# Antibody Fv variants against a Nitrosopumilus fibronectin type III domain-containing protein

A surface that mixes hydrophobic side chains with charged and polar groups poses a double problem: a binder must cover the first while replacing the water it strips from the second. The site examined here, on a fibronectin type III domain-containing protein from Nitrosopumilus, is such a surface. All structures and binding outcomes below are computed predictions, not measurements.

Target sequence: MLFTLVVILNFDDVHAQPLQEVNADVIEFDGTFATVKISWNDNGASYYKVGCVSCMPNLSDTTTENLMVLANVASFADGNALLYVIAYDDADEIISAKQVMVKLK

Starting Fv: VH: QVQLVQSGAEVKKPGASVKVSCKGSGYNFFDGFIHWVRQAPGQRLEWIGEIFPIFRTTYYNQKFKGRVTLTVDISASTAYMELSSLRSEDTAVYYCAREVNIDADDIRIDVWGQGTLVTVSS VL: DVVMTQSPLSLPVTPGEPASISCRSSQSVLNGDGKSYVNWYLQKPGQSPQLLIYGVSNRFSGVPDRFSGSGSGTDFTLKISRVEAEDVGVYYCMQLFAKPYTFGQGTKVEIK

Predicted starting complex, target first:
């Protein structure tokens, strides 16, 4: 087994573990807004919420799939967009989550 | 019932710090943002900043940057606002408010705490 | 910062008569999705603000249908078709488009 440095977002108590293999790919960028494909490993969740903290307004949407294409993604002033995925069970409890930073330029 | 309950009134001297608490109940506290807003006597509402509890990601109004710190205790479903280097003009009622993380609806900030009066006097 | 300017700042009304409150932003608050992000709040005396209208024109749950909102871009209006005694308080518009989010000065509605 390889030693891997895992950066885990600390969630208090047992609510959530980091969602695995979250990737964000910029498909298109017009200098202000991007289209970003965000994908992750299926973890048996009932559904996922995907959002953009850097966007104005904050964006979110749901899916039962393990990917989403977000349109109109904006960055903070430093050029970085901040996206997230939250996984929910069938009781609407959070079971995993991950934030990802994407450089738009 | 969705509810935000804040800590009691505070009296502080100039140069001190204050920490106001905001306990959420009746909803998934992690899911969405907590905003902080203040209202000095006879003045308009003024947005201080926000925190996204699940990630502890913060954004501050630049007018308060360097003096304000937003934190959460997720196990207690409680958000905190700490304001340092207090001045008399910081005398105000401080509110927490939740932002609903709802698809397709643009409701945003819907439920407010009852407010916490902070008085800064020598 | 986006400056929100309300008029009038004081609005004495007779019960049963209409009221209209204007809110203007210093720059467009129209998002790329075609929506303007403006909410209206009522702060009754001694209370915290309560949401009336979200997204310019949508009534929040439990808000009477005598309240309506309209506008786009930079010009927004809250109307009360028939003012009742319980409507007394200070009305604020708020833009939620650009951080820092900002409020208008408030319009004090009172019974004359």
């Amino acid at each position: 087994m390889l030693f891997t440095l895992v950066v885990i977002l600390n969630f208090d108590d047992v609510h959530a573990q980091p969602l695995q293999e979250v990737n964000a790919d910029v498909i298109e960028f017009d200098g202000t807004f991007a289209t970003v494909k965000i994908s992750w490993n299926d973890n048996g969740a009932s559904y996922y919420k995907v959002g953009c903290v850097s966007c104005m307004p904050n964006l979110s949407d749901t899916t039962t799939e393990n990917l989403m294409v977000l349109a109109n993604v904006a960055s903070f002033a430093d050029g970085n967009a901040l996206l997230y995925v939250i996984a929910y069970d069938d009781a609407d409890e959070i079971i995993s989550a991950k934030q990802v930073m994407v450089k738009l330029k | 019932q969705v509810q935000l309950v804040q800590s009691g009134a505070e009296v502080k001297k100039p140069g001190a710090s204050v920490k106001v608490s905001c306990k959420g109940s009746g909803y998934n506290f992690f899911d969405g943002f907590i905003h902080w807003v203040r209202q000095a006597p006879g003045q308009r509402l003024e947005w201080i900043g926000e925190i996204f509890p699940i990630f502890r990601t913060t954004y501050y109004n630049q007018k308060f940057k360097g003096r304000v710190t937003l934190t959460v205790d997720i196990s207690a479903s409680t958000a905190y606002m700490e304001l340092s280097s207090l001045r008399s003009e910081d005398t105000a009622v401080y509110y927490c408010a939740r932002e609903v993380n709802i698809d397709a609806d643009d409701i945003r900030i819907d439920v407010w705490g009852q407010g916490t009066l902070v008085t800064v006097s020598s | 910062d986006v400056v929100m300017t309300q008029s009038p700042l004081s609005l004495p009304v007779t019960p049963g008569e209409p009221a209209s409150i204007s809110c203007r932003s210093s720059q467009s608050v129209l998002n790329g999705d075609g929506k303007s992000y403006v909410n209206w709040y009522l702060q009754k005396p001694g209370q915290s603000p309560q949401l009336l209208i979200y997204g310019v024109s949508n009534r929040f749950s439990g808000v009477p249908d005598r309240f309506s909102g309209s506008g786009s871009g930079t010009d927004f209006t809250l109307k009360i078709s028939r003012v009742e005694a319980e409507d007394v308080g200070v009305y604020y518009c708020m833009q939620l488009f650009a951080k820092p989010y900002t409020f208008g000065q408030g319009t004090k509605v009172e019974i004359k």

Binder residues carry the prefix H: (heavy chain) or L: (light chain), and target residues carry none. Numbering is sequential along each chain.

In the starting design, which is the first lead, H:Phe52, H:Ile54 and H:Phe55 of CDR-H2 cover a patch that includes Val53, Tyr84, Ile94 and Ala97. H:Asp31 forms a salt bridge with Lys49, while L:Asn31 and L:Tyr37 rest against Pro57.

## H:F33D

The binder bearing H:F33D is predicted to engage the target far less tightly than the current lead. H:Phe33, in CDR-H1, lies against Val53, whereas the aspartate variant cannot be placed reliably on the target. A plausible cause is the cost of burying a carboxylate beside a nonpolar side chain.

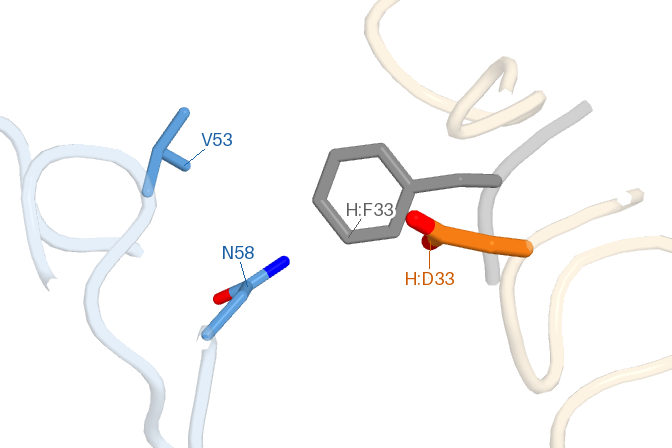
H:F33D beside Val53 and Asn58, with the old side chain in gray, the new one in orange and target residues in blue. Only one of the repeated predictions is pictured each time, with dashes for its possible hydrogen bonds; some don't hold up in repeat predictions, and the text doesn't count them.

## H:F33H

The H:F33H variant looks about equal to the current lead in predicted binding and is not adopted. Histidine leans on Asn58 where phenylalanine meets Val53. Elsewhere, H:Asn28 gains a hydrogen bond to the Asp92 backbone and H:Asp31 packs against Tyr88. A flat, largely neutral ring seems acceptable here even when polar.

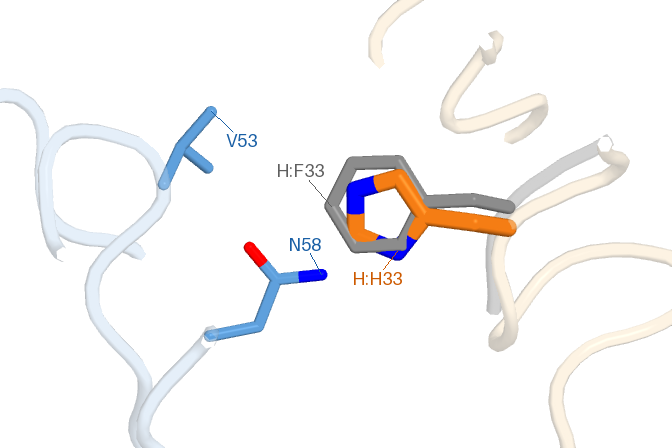
H:F33H with target residues Val53 and Asn58.

## H:F55E

Compared with the current lead, H:F55E produces far looser predicted binding. The CDR-H2 phenylalanine spans Tyr84, Ala97, Lys98 and Gln99, and with glutamate no dependable binding arrangement emerges. Although Lys98 might seem a natural partner for an acid, this patch probably needs broad nonpolar coverage.

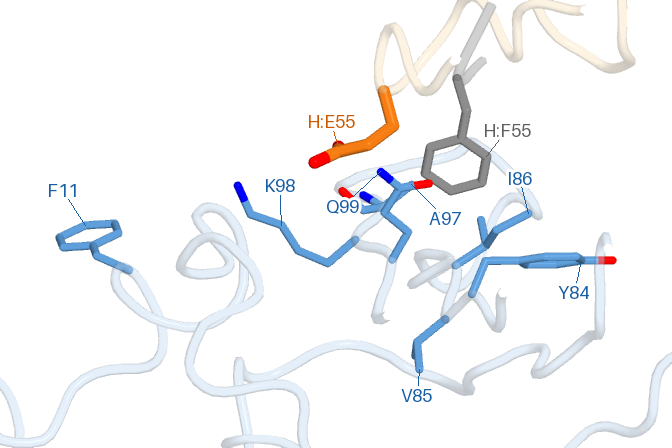
H:F55E with target residues including Tyr84, Ile86, Ala97, Lys98 and Gln99.

## L:F97I

For L:F97I, the predicted outcome is binding on par with the current lead. In CDR-L3, phenylalanine only grazes Met56, while isoleucine settles against Pro57. One modest hydrophobic contact appears to substitute for another, and the lead keeps its phenylalanine.

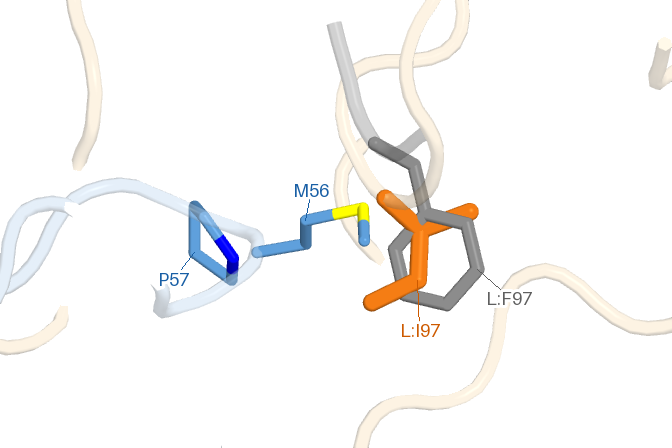
L:F97I with target residues Met56 and Pro57.

## H:F30A, H:F33N and H:D103N

With H:F30A, H:F33N and H:D103N, the modelled grip is about as tight as before, and the lead is unchanged. H:Ala30 brushes Ile94 just as phenylalanine does. H:Asn33 gives up Val53 packing for a faint contact with Asn58. In CDR-H3, H:Asp103 skims Lys49 and Ser60, and its replacement skims Ser60 and Asp61. The contrast with H:F33D suggests that charge is the difficulty at H:33, although the accompanying mutations could mask a cost of asparagine.

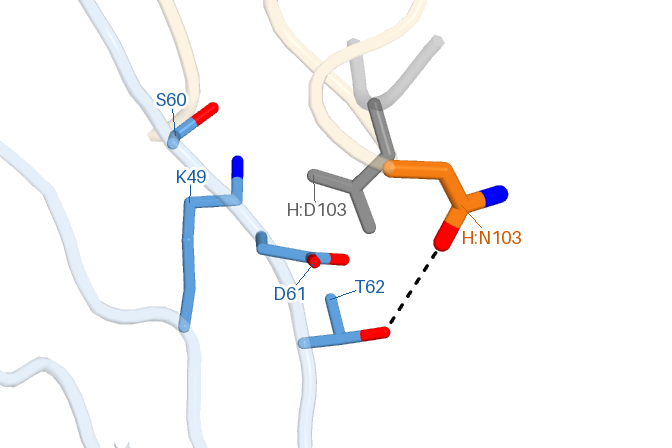
H:D103N with target residues Lys49, Ser60, Asp61 and Thr62.

## H:T57N

Against the target, H:T57N is predicted to perform better than the current lead, and it is carried forward. The CDR-H2 threonine hydrogen-bonds to Gln99, whereas asparagine lies against Val53. The H:Asn28 bond to the Asp92 backbone and H:Asp31 packing against Tyr88 also appear. Both arise with H:F33H too, without net benefit, so the contacts do not clearly explain the gain.

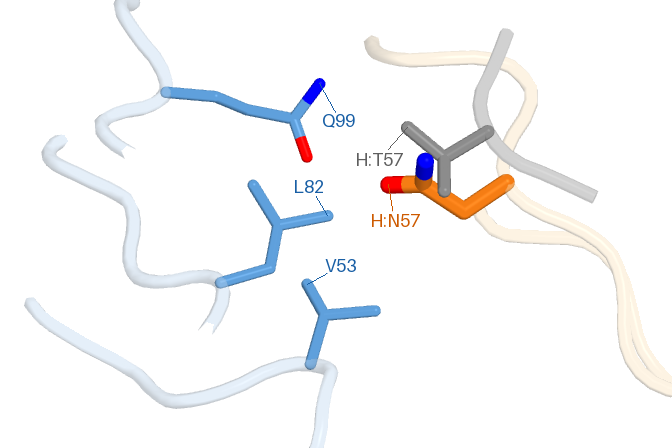
H:T57N with target residues Val53, Leu82 and Gln99.

## H:N28R, H:F55T and L:G32Y

The binder bearing H:N28R, H:F55T and L:G32Y is expected to hold the target far less tightly than the current lead. In the lead, H:Asn28 bonds to the Asp92 backbone, H:Phe55 covers its patch, now including Ile86, and L:Gly32 just reaches Asn72. The variant yields no trustworthy complex. Loss of the aromatic ring is a reasonable suspect given H:F55E, but either of the bulkier newcomers could contribute.

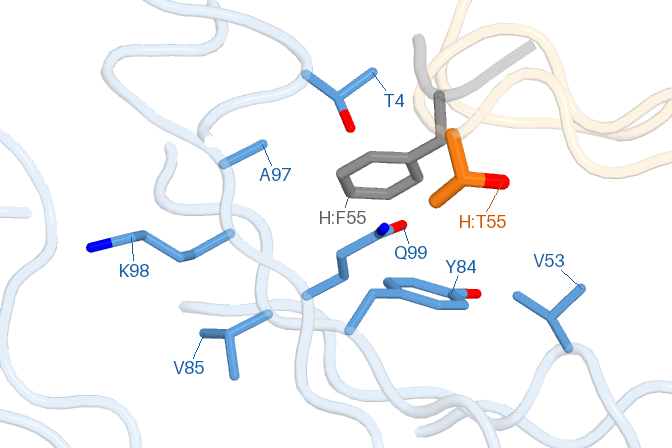
H:F55T with target residues including Val53, Tyr84, Ala97, Lys98 and Gln99.

## L:K99D

The L:K99D variant looks like a large step backward in predicted binding. The CDR-L3 lysine lies along Met56 and hydrogen-bonds to Asn58, while aspartate retains only the Met56 contact. New contacts from H:Tyr59 to Phe76, H:Asn101 to the Asn58 backbone and L:Tyr101 to Met56 do not compensate. Lysine's reach, its positive charge or both probably matter.

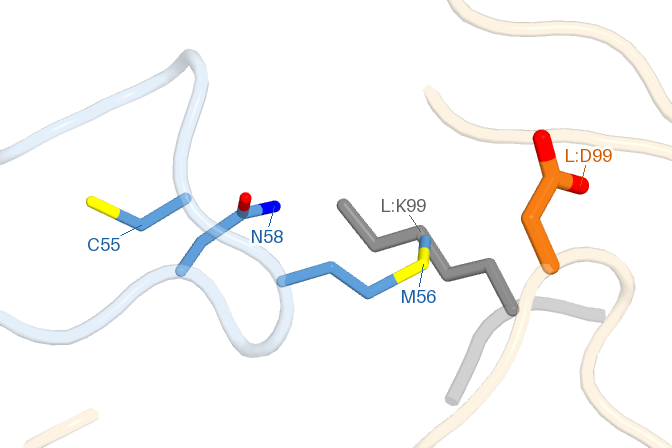
L:K99D with target residues Cys55, Met56 and Asn58.

## H:F33T

Relative to the current lead, H:F33T gives much weaker computed binding. In this lead H:Phe33 packs against Asn58, which threonine scarcely reaches. Lost packing is an incomplete explanation, since asparagine also makes little contact yet is tolerated in an earlier combination. The position may prefer a neutral, planar group to a short, beta-branched one.

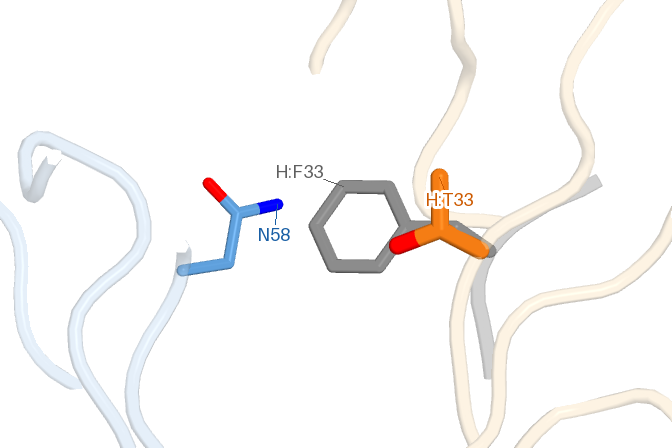
H:F33T with target residue Asn58.

## H:E99Q

For H:E99Q, the prediction is looser binding than the current lead. At the base of CDR-H3, both glutamate and glutamine make only marginal contact with Asn58, so the contacts do not account for the loss. Because the mutation removes a charge while nearly preserving shape, an electrostatic or loop-supporting role is possible.

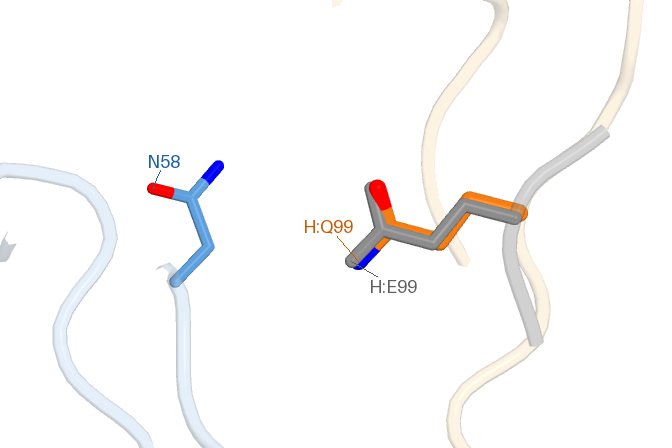
H:E99Q with target residue Asn58.

## L:K99N

The L:K99N variant's modelled grip is far looser than that of the current lead. Asparagine keeps the Met56 packing but loses the hydrogen bond to Asn58. Added packing of H:Tyr59 against Val53, and of H:Ile107 and L:Tyr37 against Leu59, does not offset this. A neutral replacement thus fares poorly too, suggesting that the L:K99D result reflects the missing lysine and not simply an added negative charge.

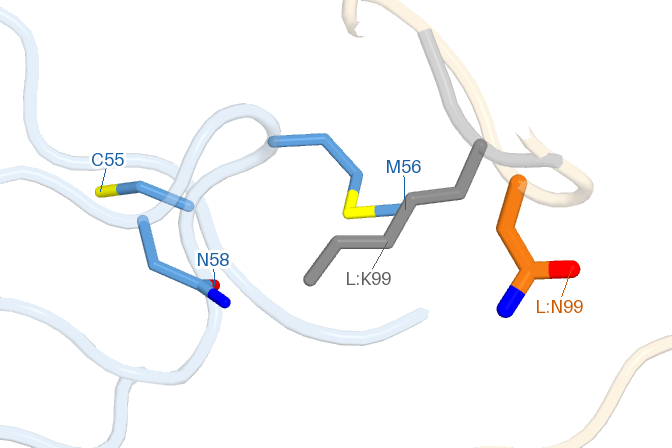
L:K99N with target residues Cys55, Met56 and Asn58.

## H:F33S, H:F55L and L:F97M

The variant combining H:F33S, H:F55L and L:F97M is predicted to perform far worse than the current lead. It removes the rings that meet Asn58 (H:Phe33), cover the Tyr84 patch (H:Phe55) and graze Met56 and Pro57 (L:Phe97). Its placement is too uncertain to assign new contacts. Earlier variants point toward the heavy-chain mutations, but neither is tested alone.

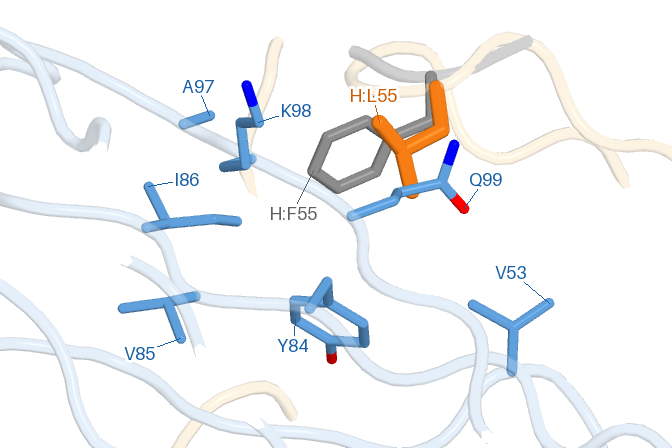
H:F55L, with the variant superimposed on the earlier design's pose, near Val53, Tyr84, Ile86, Ala97, Lys98 and Gln99.

## H:G32E

The binder bearing H:G32E is predicted to engage the target more tightly than the current lead, and it becomes the new lead. The CDR-H1 glycine has no persistent target contact, whereas glutamate forms a salt bridge with Lys49. H:Asn101 also gains hydrogen bonds, to the Asn58 backbone and from its own backbone to Ser60. The benefit plausibly comes from placing a complementary charge at a previously unused position.

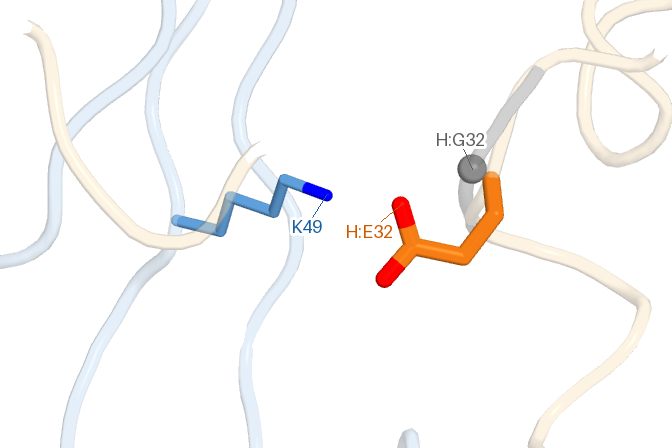
H:G32E with target residue Lys49.

## H:A104Q, L:L30A and L:Y37F

The combination of H:A104Q, L:L30A and L:Y37F looks like an improvement in predicted binding, and all three are carried forward. In CDR-H3, H:Gln104 keeps alanine's backbone-to-backbone hydrogen bond with Ser60. It adds hydrogen bonds to Asp61 and the backbones of Val69 and Ala71, and it packs against Asp61 and Leu70. A long amide suits exposed backbone because it can both donate and accept hydrogen bonds.

In CDR-L1, L:Ala30 brushes the target's Phe33, where leucine has no stable contact, and L:Phe37 preserves tyrosine's packing against Pro57. L:Asn31, L:Gly32 and L:Asp33 all gain contacts with Asn72. The glutamine shows the most visible change, but its share of the benefit cannot be separated.

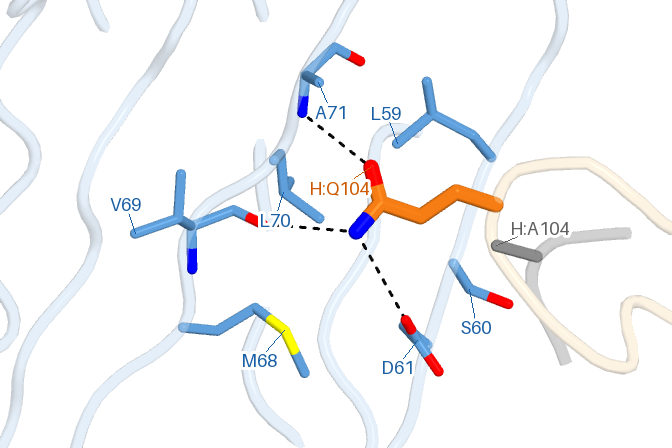
H:A104Q with target residues including Ser60, Asp61, Val69, Leu70 and Ala71.

## H:N101S, L:G32V and L:D33H

Together, H:N101S, L:G32V and L:D33H produce computed binding roughly equivalent to the current lead and are not retained. H:Ser101 replaces asparagine's bond to the Asn58 backbone with bonds to the backbone and side chain of Ser60. L:Val32 keeps glycine's backbone bond to Asn72 and adds packing against that residue and the target's Phe33. L:His33 loses aspartate's hydrogen bonds to Asn72, while H:Ile107 gains contact with Leu59. The gains and losses may cancel.

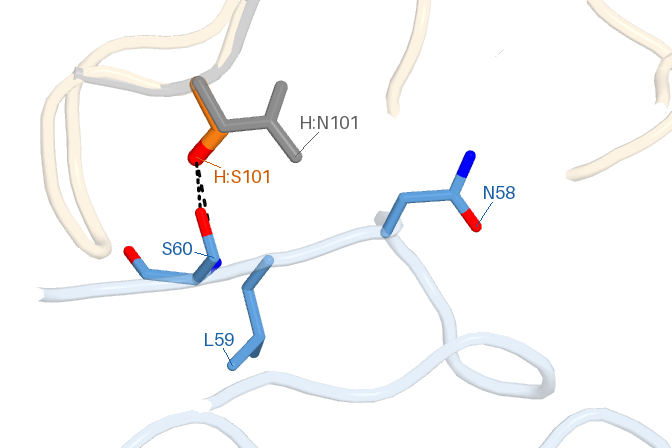
H:N101S with target residues Asn58, Leu59 and Ser60.

## H:E32D

For H:E32D, the expected outcome is looser binding than the current lead. Glutamate pairs with Lys49, but aspartate, one methylene shorter, makes no lasting target contact. H:Asp31 takes up the salt bridge in place of its backbone bond to Lys49, and H:Asn101 gains bonds to Lys49 and Ser60. Meanwhile, H:Gln104 loses its contacts with Leu70 and the Ala71 backbone. The charge at H:32 apparently helps only with sufficient reach.

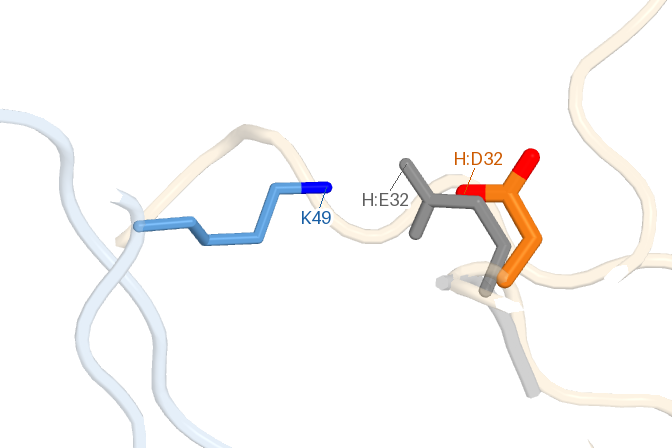
H:E32D with target residue Lys49.

## H:E50H, H:N101Y and L:N31M

With H:E50H, H:N101Y and L:N31M, the predicted grip is looser than that of the current lead. In CDR-H2, H:His50 loses glutamate's hydrogen bond to Asn58. H:Tyr101 trades a bond to the Asn58 backbone for packing along Asn58, Leu59 and Ser60, and L:Met31 adds Pro57 to the existing Asn72 contact. H:Gln104 also loses its bonds to Ser60 and Asp61 and its packing against Leu70. Extra bulk seems a poor substitute for these hydrogen bonds, although no single mutation can be blamed.

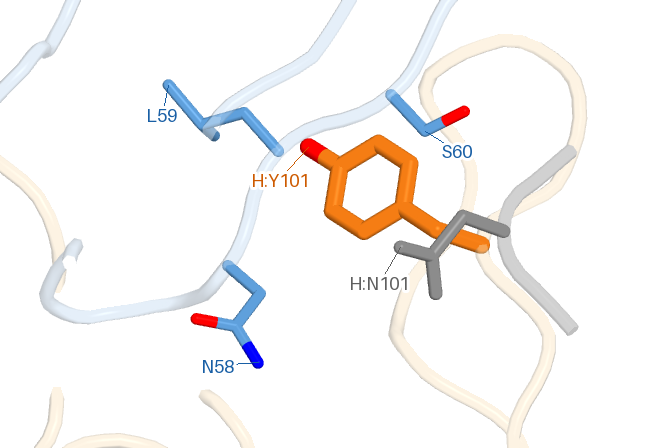
H:N101Y with target residues Asn58, Leu59 and Ser60.

## The resulting design and the needs of the site

The best design overall carries H:G32E, H:T57N, H:A104Q, L:L30A and L:Y37F. It is predicted to bind far better than the starting design, and its interface is modelled with confidence.

Final Fv: VH: QVQLVQSGAEVKKPGASVKVSCKGSGYNFFDEFIHWVRQAPGQRLEWIGEIFPIFRNTYYNQKFKGRVTLTVDISASTAYMELSSLRSEDTAVYYCAREVNIDQDDIRIDVWGQGTLVTVSS VL: DVVMTQSPLSLPVTPGEPASISCRSSQSVANGDGKSFVNWYLQKPGQSPQLLIYGVSNRFSGVPDRFSGSGSGTDFTLKISRVEAEDVGVYYCMQLFAKPYTFGQGTKVEIK

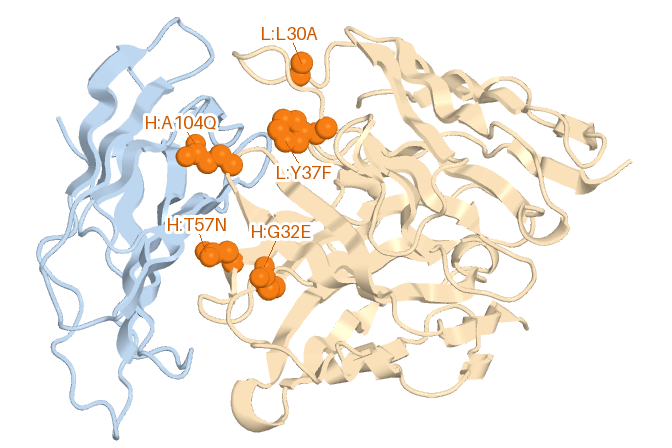
The final complex, with the target in pale blue, the binder in pale orange and side chains that differ from the start as orange spheres.

The predictions favor hydrophobic coverage of Val53, Tyr84, Ile86, Ile94 and Ala97 by H:Phe52, H:Ile54 and H:Phe55. At the border of this patch, they prefer asparagine at H:57, which in the final model both meets Val53 and hydrogen-bonds to Gln99. Around Pro57, covered by H:Ile107, L:Phe37 and L:Phe97, there appears to be more latitude, with isoleucine tolerated at L:97.

On the polar part of the site, the predictions favor side chains long enough to reach their partners: glutamate at H:32 for Lys49 and lysine at L:99 for Asn58. H:Glu50 and H:Asn101 also hydrogen-bond to Asn58, with phenylalanine or histidine at H:33 alongside. Glutamine at H:104, favored as part of a combination, bridges Asp61 and the nearby backbone, while CDR-L1 engages Asn72.

The changes to avoid, according to the predictions, are replacing H:Phe55, placing aspartate or threonine at H:33, shortening H:Glu32 or L:Lys99, neutralizing H:Glu99 and, less certainly, exchanging the hydrogen bonds around Asn58 for bulk.